# Fitting a minibinder to a DUF806 family protein

How can helices cover a surface that mixes carboxylates, hydroxyls and hydrophobic side chains, when burying a polar group means replacing the water around it? A site on the strands, loops and helical turns of a DUF806 family protein poses this problem for a 78-residue minibinder.

Target sequence: MALPTIEVSKILESVPWINAVYTGLLPEDASANTTDTIALVTESTTELDVWGNDTFNAATYGVEIEIFYALSFDQDVGDLEIQLMKELESKGWRITTARAHSIDPDTGQSTKVIYVAKNKLI

Starting binder: SRRAFLEAFYDDREAMRMLLRRVYRRLYKEGSVDAPEFRAELEEIRRAAERLVERYPERSRERELLQRQREQILAALQ

Computed backbone of the complex, before any changes:
Amino acid sequence: MALPTIEVSKILESVPWINAVYTGLLPEDASANTTDTIALVTESTTELDVWGNDTFNAATYGVEIEIFYALSFDQDVGDLEIQLMKELESKGWRITTARAHSIDPDTGQSTKVIYVAKNKLI
Amino acid sequence: SRRAFLEAFYDDREAMRMLLRRVYRRLYKEGSVDAPEFRAELEEIRRAAERLVERYPERSRERELLQRQREQILAALQ
């Protein structure tokens, strides 16, 4: 079974307006890169779902997606992010929170954070 | 409220990631975090990371996740 972050990363790798996808940590050169649109995929929380019959039978795996937009990004992020969230949903990833855009104070890049979750049987 | 708590936690996770990116940009551009002219900034980053962790109860999942991020910062500062 693929790790939740790897599963999400593979979905993001198919997105043409995201130039690079990283899991866990941005490498030093990626942290300095403001000319590409970069996604960082990290583990969020994991919750056990309790439903019936004296035990829990599923876990909810949370994944955090952070997008750092290229400084020169000139496409309609609203439409693109909706398409991304629907693609994630089509692969079984529920959107739990889509945070407002913010500015990286060091680089001036616009950033977006999306939290997704998926239940898996255990 | 739980929504307010989660929003604050998400803000704190983002703040921690920005601190780590700042350390890595210094390391990438300078080749080292040991330069004397950056020592005060790096100590400020260390203290800020610790304050973020301290907002959460011991043994909470939230604190554990922030502690993982802080440890990445501390490792990069070695």

All structures and outcomes here are computer predictions about the interface, not measurements. Each step makes substitutions in the reference, the best design so far, and is compared with it.

## 1. Y24W

What does a larger aromatic ring do in helix 1? Y24W ranks lower. Neither the starting binder nor the variant can be placed reliably on the target, so contacts cannot explain why.

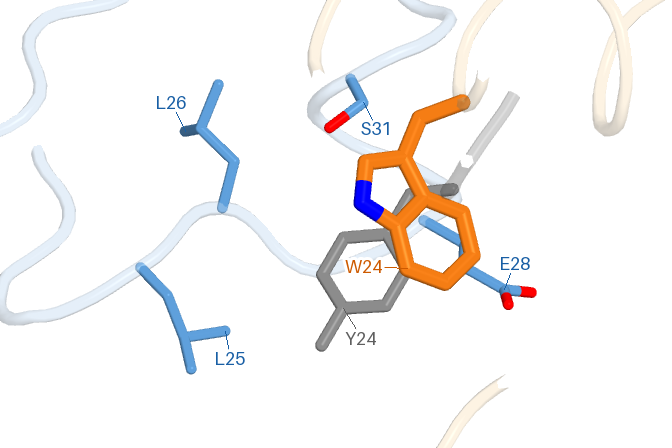
Y24W near target Leu25, Leu26, Glu28 and Ser31, with the old side chain gray, the new one orange and target residues blue. Here and below, any dashes link polar atoms that lie close in one sampled model; the description keeps to bonds found in a majority of the models.

## 2. R13K

Does it matter which side chain carries a positive charge? With R13K, predicted affinity is higher, and the variant becomes the reference. The binder now adopts a well-defined pose, with Lys13 in helix 1 forming a salt bridge to target Glu64. Lysine's compact ammonium group may fit here better than arginine's broad guanidinium.

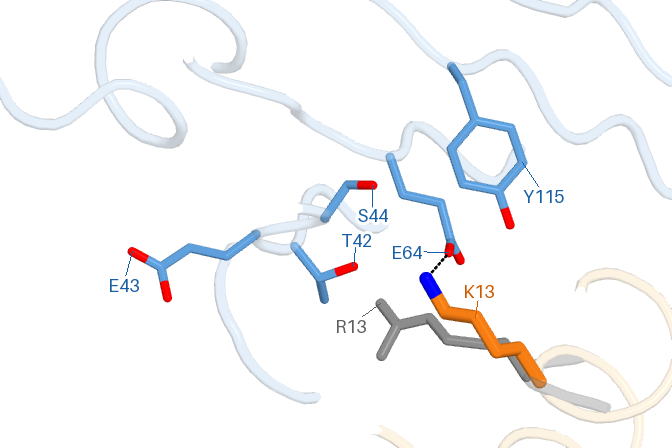
R13K beside target Thr42, Glu43 and Glu64.

## 3. Y10Q and R25L

What if helix 1 gives up a ring and a charge? Y10Q with R25L is predicted to destabilize the complex greatly, leaving its geometry uncertain. Binder Tyr10 had rested against target Arg99 and Tyr115, while binder Arg25 paired with target Asp106 and hydrogen-bonded to the Ser31 backbone. Glutamine lacks the ring and leucine the polar tip; either loss could be responsible.

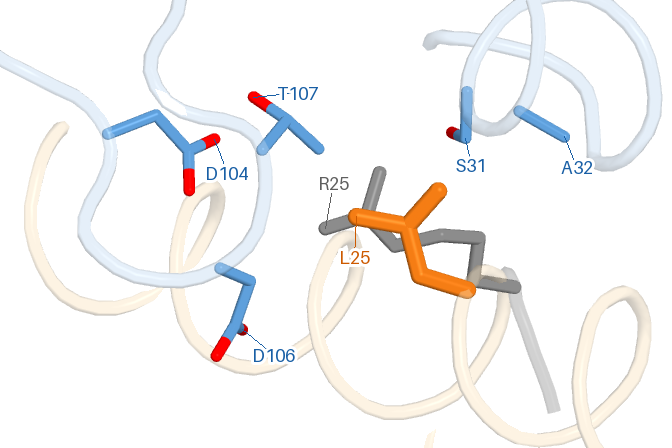
R25L among target Ser31, Ala32, Asp104 and Asp106.

## 4. L20A and L65F

How does shrinking one leucine and enlarging another fare? L20A with L65F ranks far lower and has no reliable placement. In the reference, binder Leu20 (helix 1) only grazes target Leu25, and binder Leu65 (helix 3) target Ser44. Such light contacts do not explain the drop.

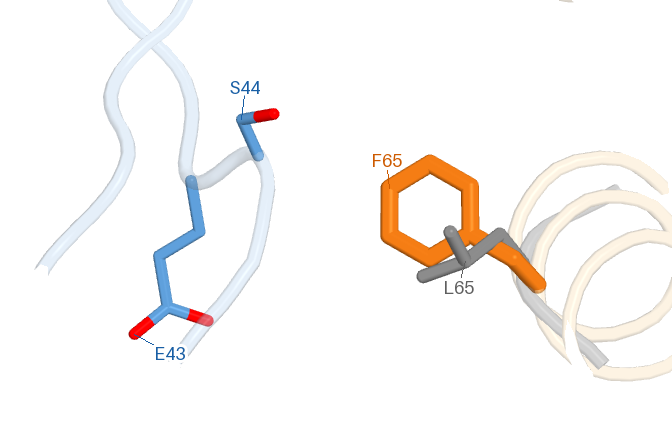
L65F, overlaid on the earlier pose, near target Glu43 and Ser44.

## 5. R61F

Can a ring replace a charge in helix 3? Here R61F is predicted to be very harmful, and the pose becomes uncertain. Binder Arg61 had only brushed target Thr45, Thr46 and Glu47, which leaves the cause unclear.

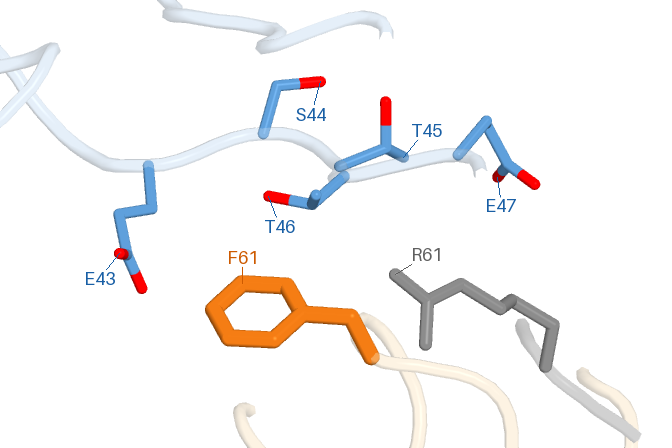
R61F, overlaid on the earlier pose, along target Glu43 to Glu47.

## 6. L27I and Y28M

Are other hydrophobic shapes equivalent late in helix 1? With L27I and Y28M, predicted affinity is far lower, and no dependable pose emerges. Binder Leu27 and Tyr28 had both lain against target Glu28, with the tyrosine also covering Asp29 and Ala32. Beta-branched isoleucine or flexible methionine may match this helical patch poorly.

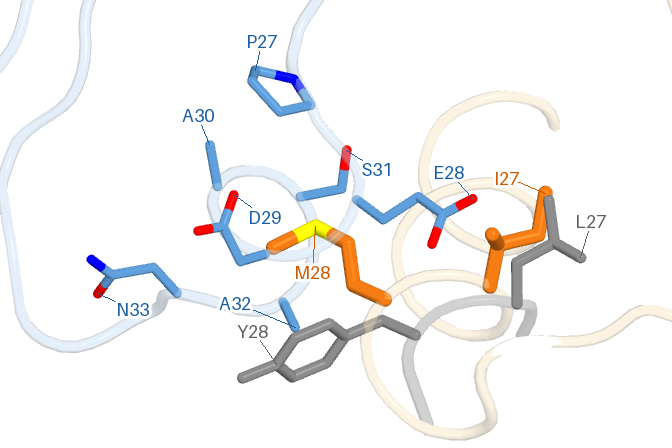
L27I and Y28M, overlaid on the earlier pose, near target Glu28, Asp29 and Ala32.

## 7. L20I and Q72M

What happens when the interface's fringe changes? L20I with Q72M ranks far lower, again without a settled pose. Binder Leu20 had skimmed target Leu25, and binder Gln72 (helix 3) target Gly24 and Leu25, too little contact to account for the result.

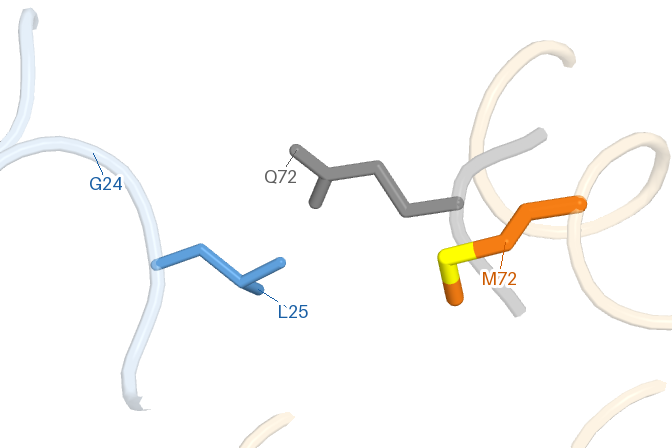
Q72M, overlaid on the earlier pose, near target Gly24 and Leu25.

## 8. R70Y

Does a helix 3 position outside the interface matter? R70Y is predicted to stabilize the complex greatly and is carried forward. Neither side chain contacts the target consistently. Elsewhere, binder Glu14 gains packing against target Val113, and binder Arg17 meets target Phe68 while losing its salt bridge to Glu64. The benefit is probably indirect, perhaps through how helix 1 sits.

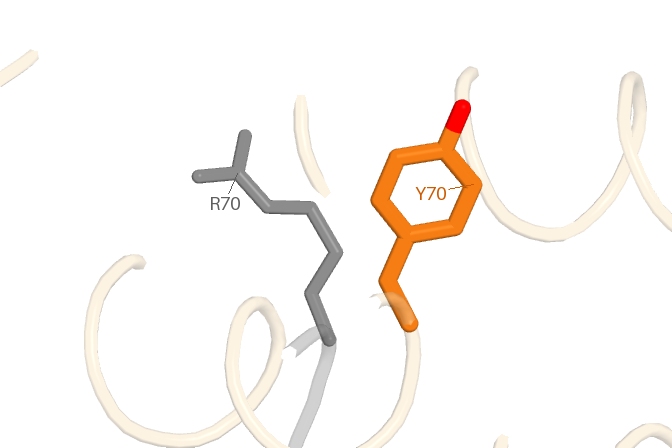
R70Y, with no target residue close enough to draw.

## 9. R46N and R61F

How does phenylalanine at binder position 61 fare alongside a helix 2 substitution? R46N with R61F ranks lower. Binder position 46 stays clear of the target, while the new ring packs against target Ser44 and Thr45. However, binder Met18 and Arg22 lose packing against target Thr111 and Asp106, respectively, which may outweigh the contacts gained.

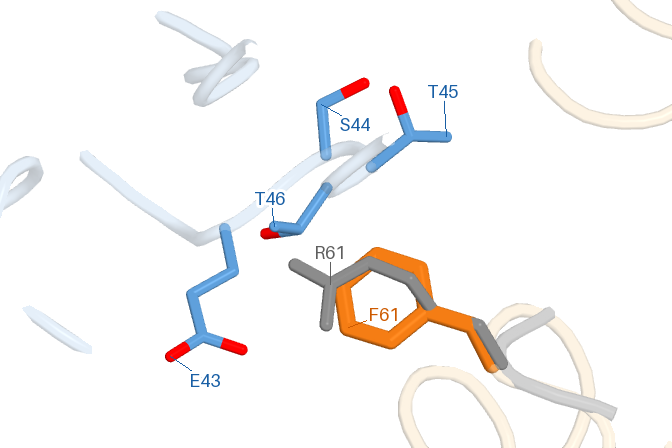
R61F near target Ser44 and Thr45, with the old binder overlaid on the new pose.

## 10. R26E and R61K

What if one charge is reversed and another conserved? R26E with R61K is predicted to be very harmful. Binder Lys61 gains a salt bridge to target Glu43, but binder positions 26 and 22 both lose theirs to target Asp106. Repulsion between the new glutamate and that aspartate is plausible, though neither substitution is tested alone.

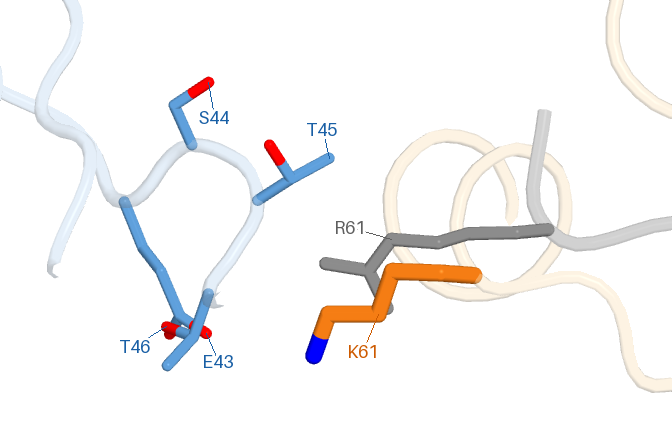
R61K beside target Glu43, Ser44 and Thr45.

## 11. R17K and R21Q

Can smaller polar residues stand in for arginines midway along helix 1? Predicted affinity is far lower with R17K and R21Q, and the pose is unresolved. Binder Arg17 had paired with target Glu66, binder Arg21 with target Asp104, and both had leaned on target Phe68. Lysine keeps the charge but changes the shape, while glutamine sacrifices both charge and reach. Either could contribute.

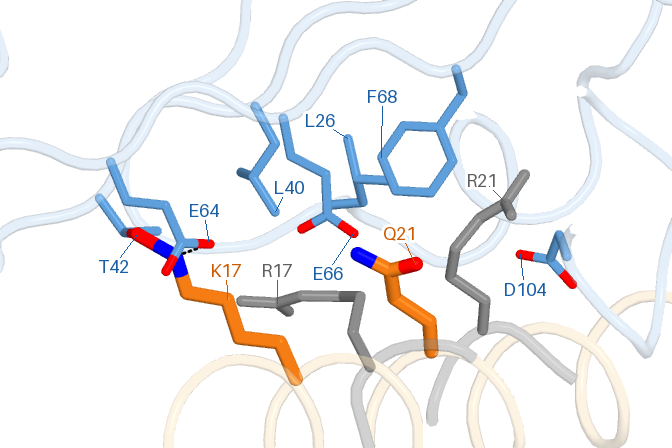
R17K and R21Q near target Glu66, Phe68 and Asp104.

## 12. K29E

Does charge count at a helix 1 position with no lasting target contact? K29E is predicted to destabilize the complex. The glutamate finds no partner either, and binder Arg25 loses its salt bridge to target Asp104. Added negative charge may be unfavorable near this acidic surface.

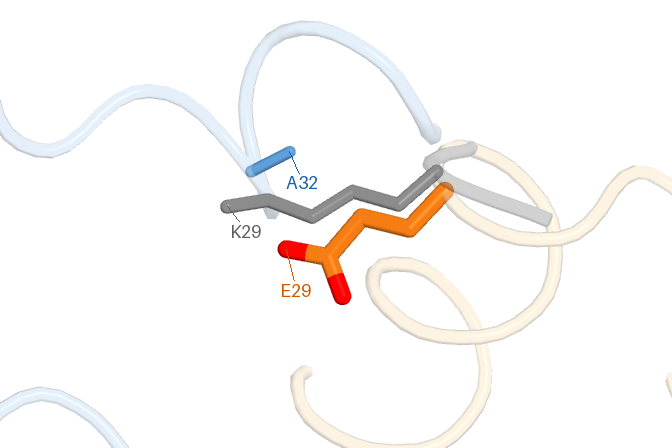
K29E near target Ala32.

## 13. R17H and R61F

What if phenylalanine at binder position 61 comes with histidine at 17? R17H with R61F ranks higher and becomes the reference. Binder His17 replaces arginine's salt bridge to target Glu66 with hydrogen bonds to Glu64 and Glu66, and rests on Thr42. Binder Phe61 again covers target Ser44 and Thr45, and binder Lys13 gains hydrogen bonds to target Thr42 and the Glu43 backbone. Given steps 5 and 9, the ring's value may depend on context; histidine's share is not isolated.

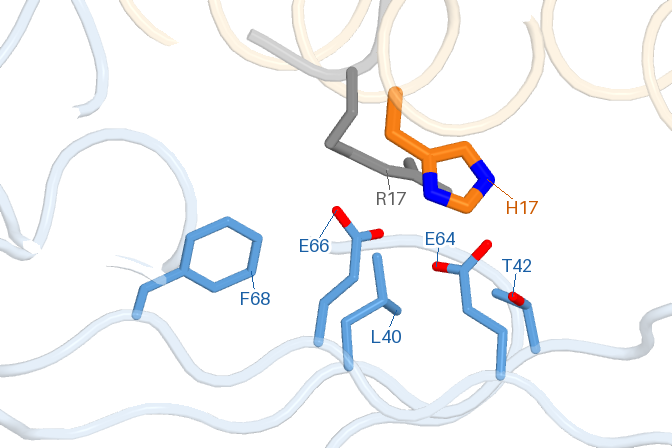
R17H among target Thr42, Glu64, Glu66 and Phe68.

## 14. L20Q and V53A

What follows from reducing hydrophobicity in helices 1 and 2? L20Q with V53A is predicted to be harmless, ranking about level, so the reference stands. Binder Gln20 grazes target Leu25 as leucine does, and binder position 53 stays out of the interface.

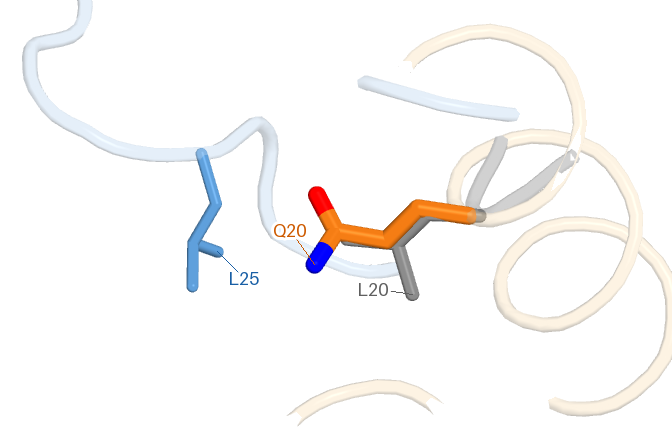
L20Q beside target Leu25.

## 15. D12I and M18R

What if helix 1 loses an acid and gains a base? D12I with M18R is predicted to be helpful, and both are kept. Neither new residue holds a target contact, and binder Met18's packing against target Pro105 disappears. Elsewhere contacts shift both ways, with binder Glu14 gaining target Tyr115 and binder His17 losing its hydrogen bond to target Glu64. A more positive binder may suit the acidic site.

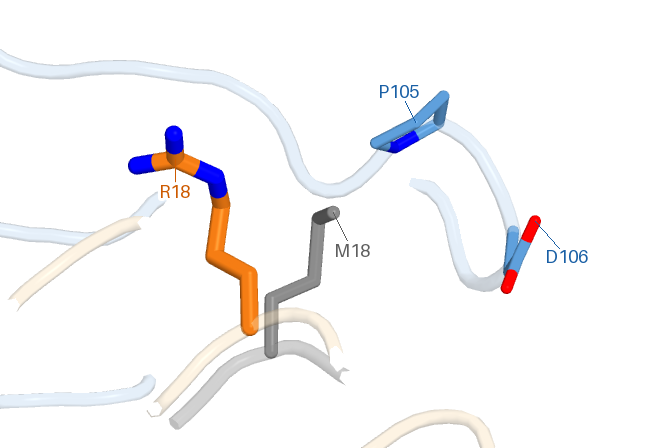
M18R near target Pro105 and Asp106.

## 16. E62K

What does added positive charge do in helix 3? E62K ranks far lower. Binder Glu62 and its lysine replacement both sit against target Thr45, so contacts offer no explanation. Net charge alone is evidently an unreliable guide.

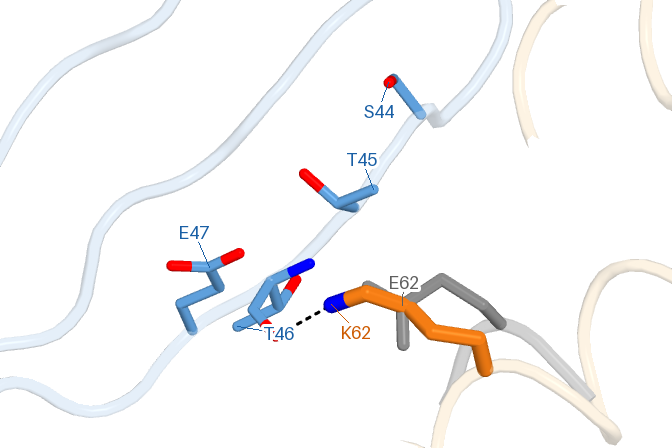
E62K beside target Thr45 and Glu47.

## 17. H17K and L20G

How do lysine and glycine fare together in helix 1? With H17K and L20G, predicted affinity is lower. Binder Lys17 forms a salt bridge to target Glu66 but lacks histidine's contact with Thr42. Binder Gly20 no longer reaches target Leu25, and binder Tyr24 loses target Leu26 and Pro27. Lost packing or glycine's tendency to loosen helices may outweigh the ion pair.

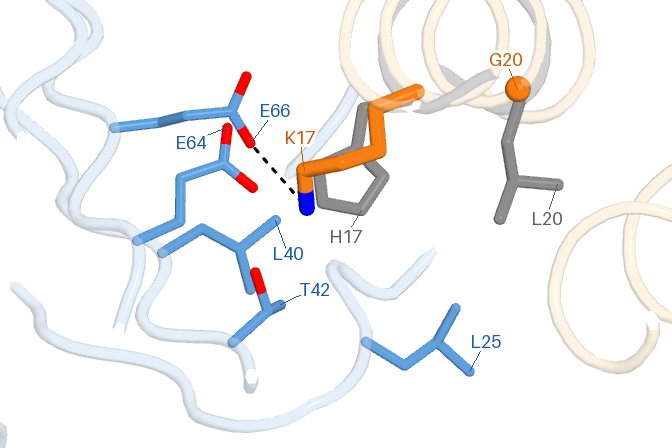
H17K and L20G near target Leu25, Thr42 and Glu66.

## What this target wants

The best design comes from step 15. It carries D12I, R13K, R17H, M18R, R61F and R70Y, ranks far higher than the start, and has a confidently predicted interface.

Final binder: SRRAFLEAFYDIKEAMHRLLRRVYRRLYKEGSVDAPEFRAELEEIRRAAERLVERYPERSFERELLQRQYEQILAALQ

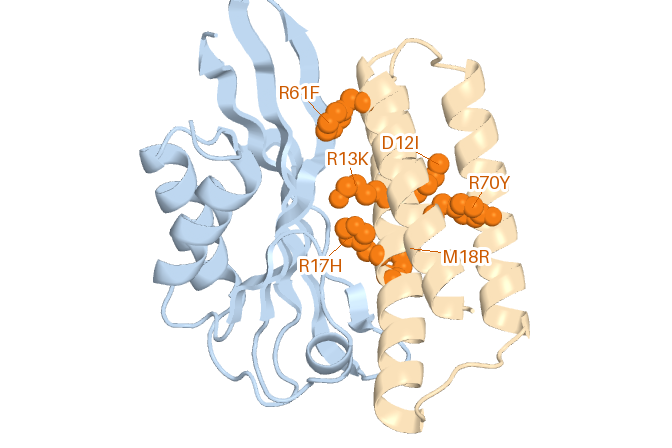
The final complex, with the target pale blue, the binder pale orange and substituted side chains as orange spheres.

The predictions favor an interface carried mainly by helix 1, with cations and hydrogen-bond donors facing the target's acids. Binder Lys13 meets target Glu64, binder His17 meets target Glu66, and binder Arg21, Arg22 and Arg25 engage the target's Asp104 and Asp106 patch. Conversely, binder Asp11 and Glu14 pair with target Arg99. The binder's aromatic Phe9, Tyr10, Tyr24 and Tyr28, together with Leu27, supply the surrounding packing.

Along the target strand from Glu43 to Glu47, the favored binder packs with Phe61, Glu62 and Leu65 and forms salt bridges through Arg2, Arg59 and Arg68. Its Phe61 appears in an improvement only once His17 is present, while Tyr70 is favored without steady target contact.

The predictions disfavor glutamate at binder position 29 and lysine at 62. On the less direct evidence of paired substitutions, they also disfavor removing the binder's Arg21, Arg25 or Arg26, or the rings of Tyr10 and Tyr28. A new salt bridge or closer packing at one position does not by itself ensure higher predicted affinity.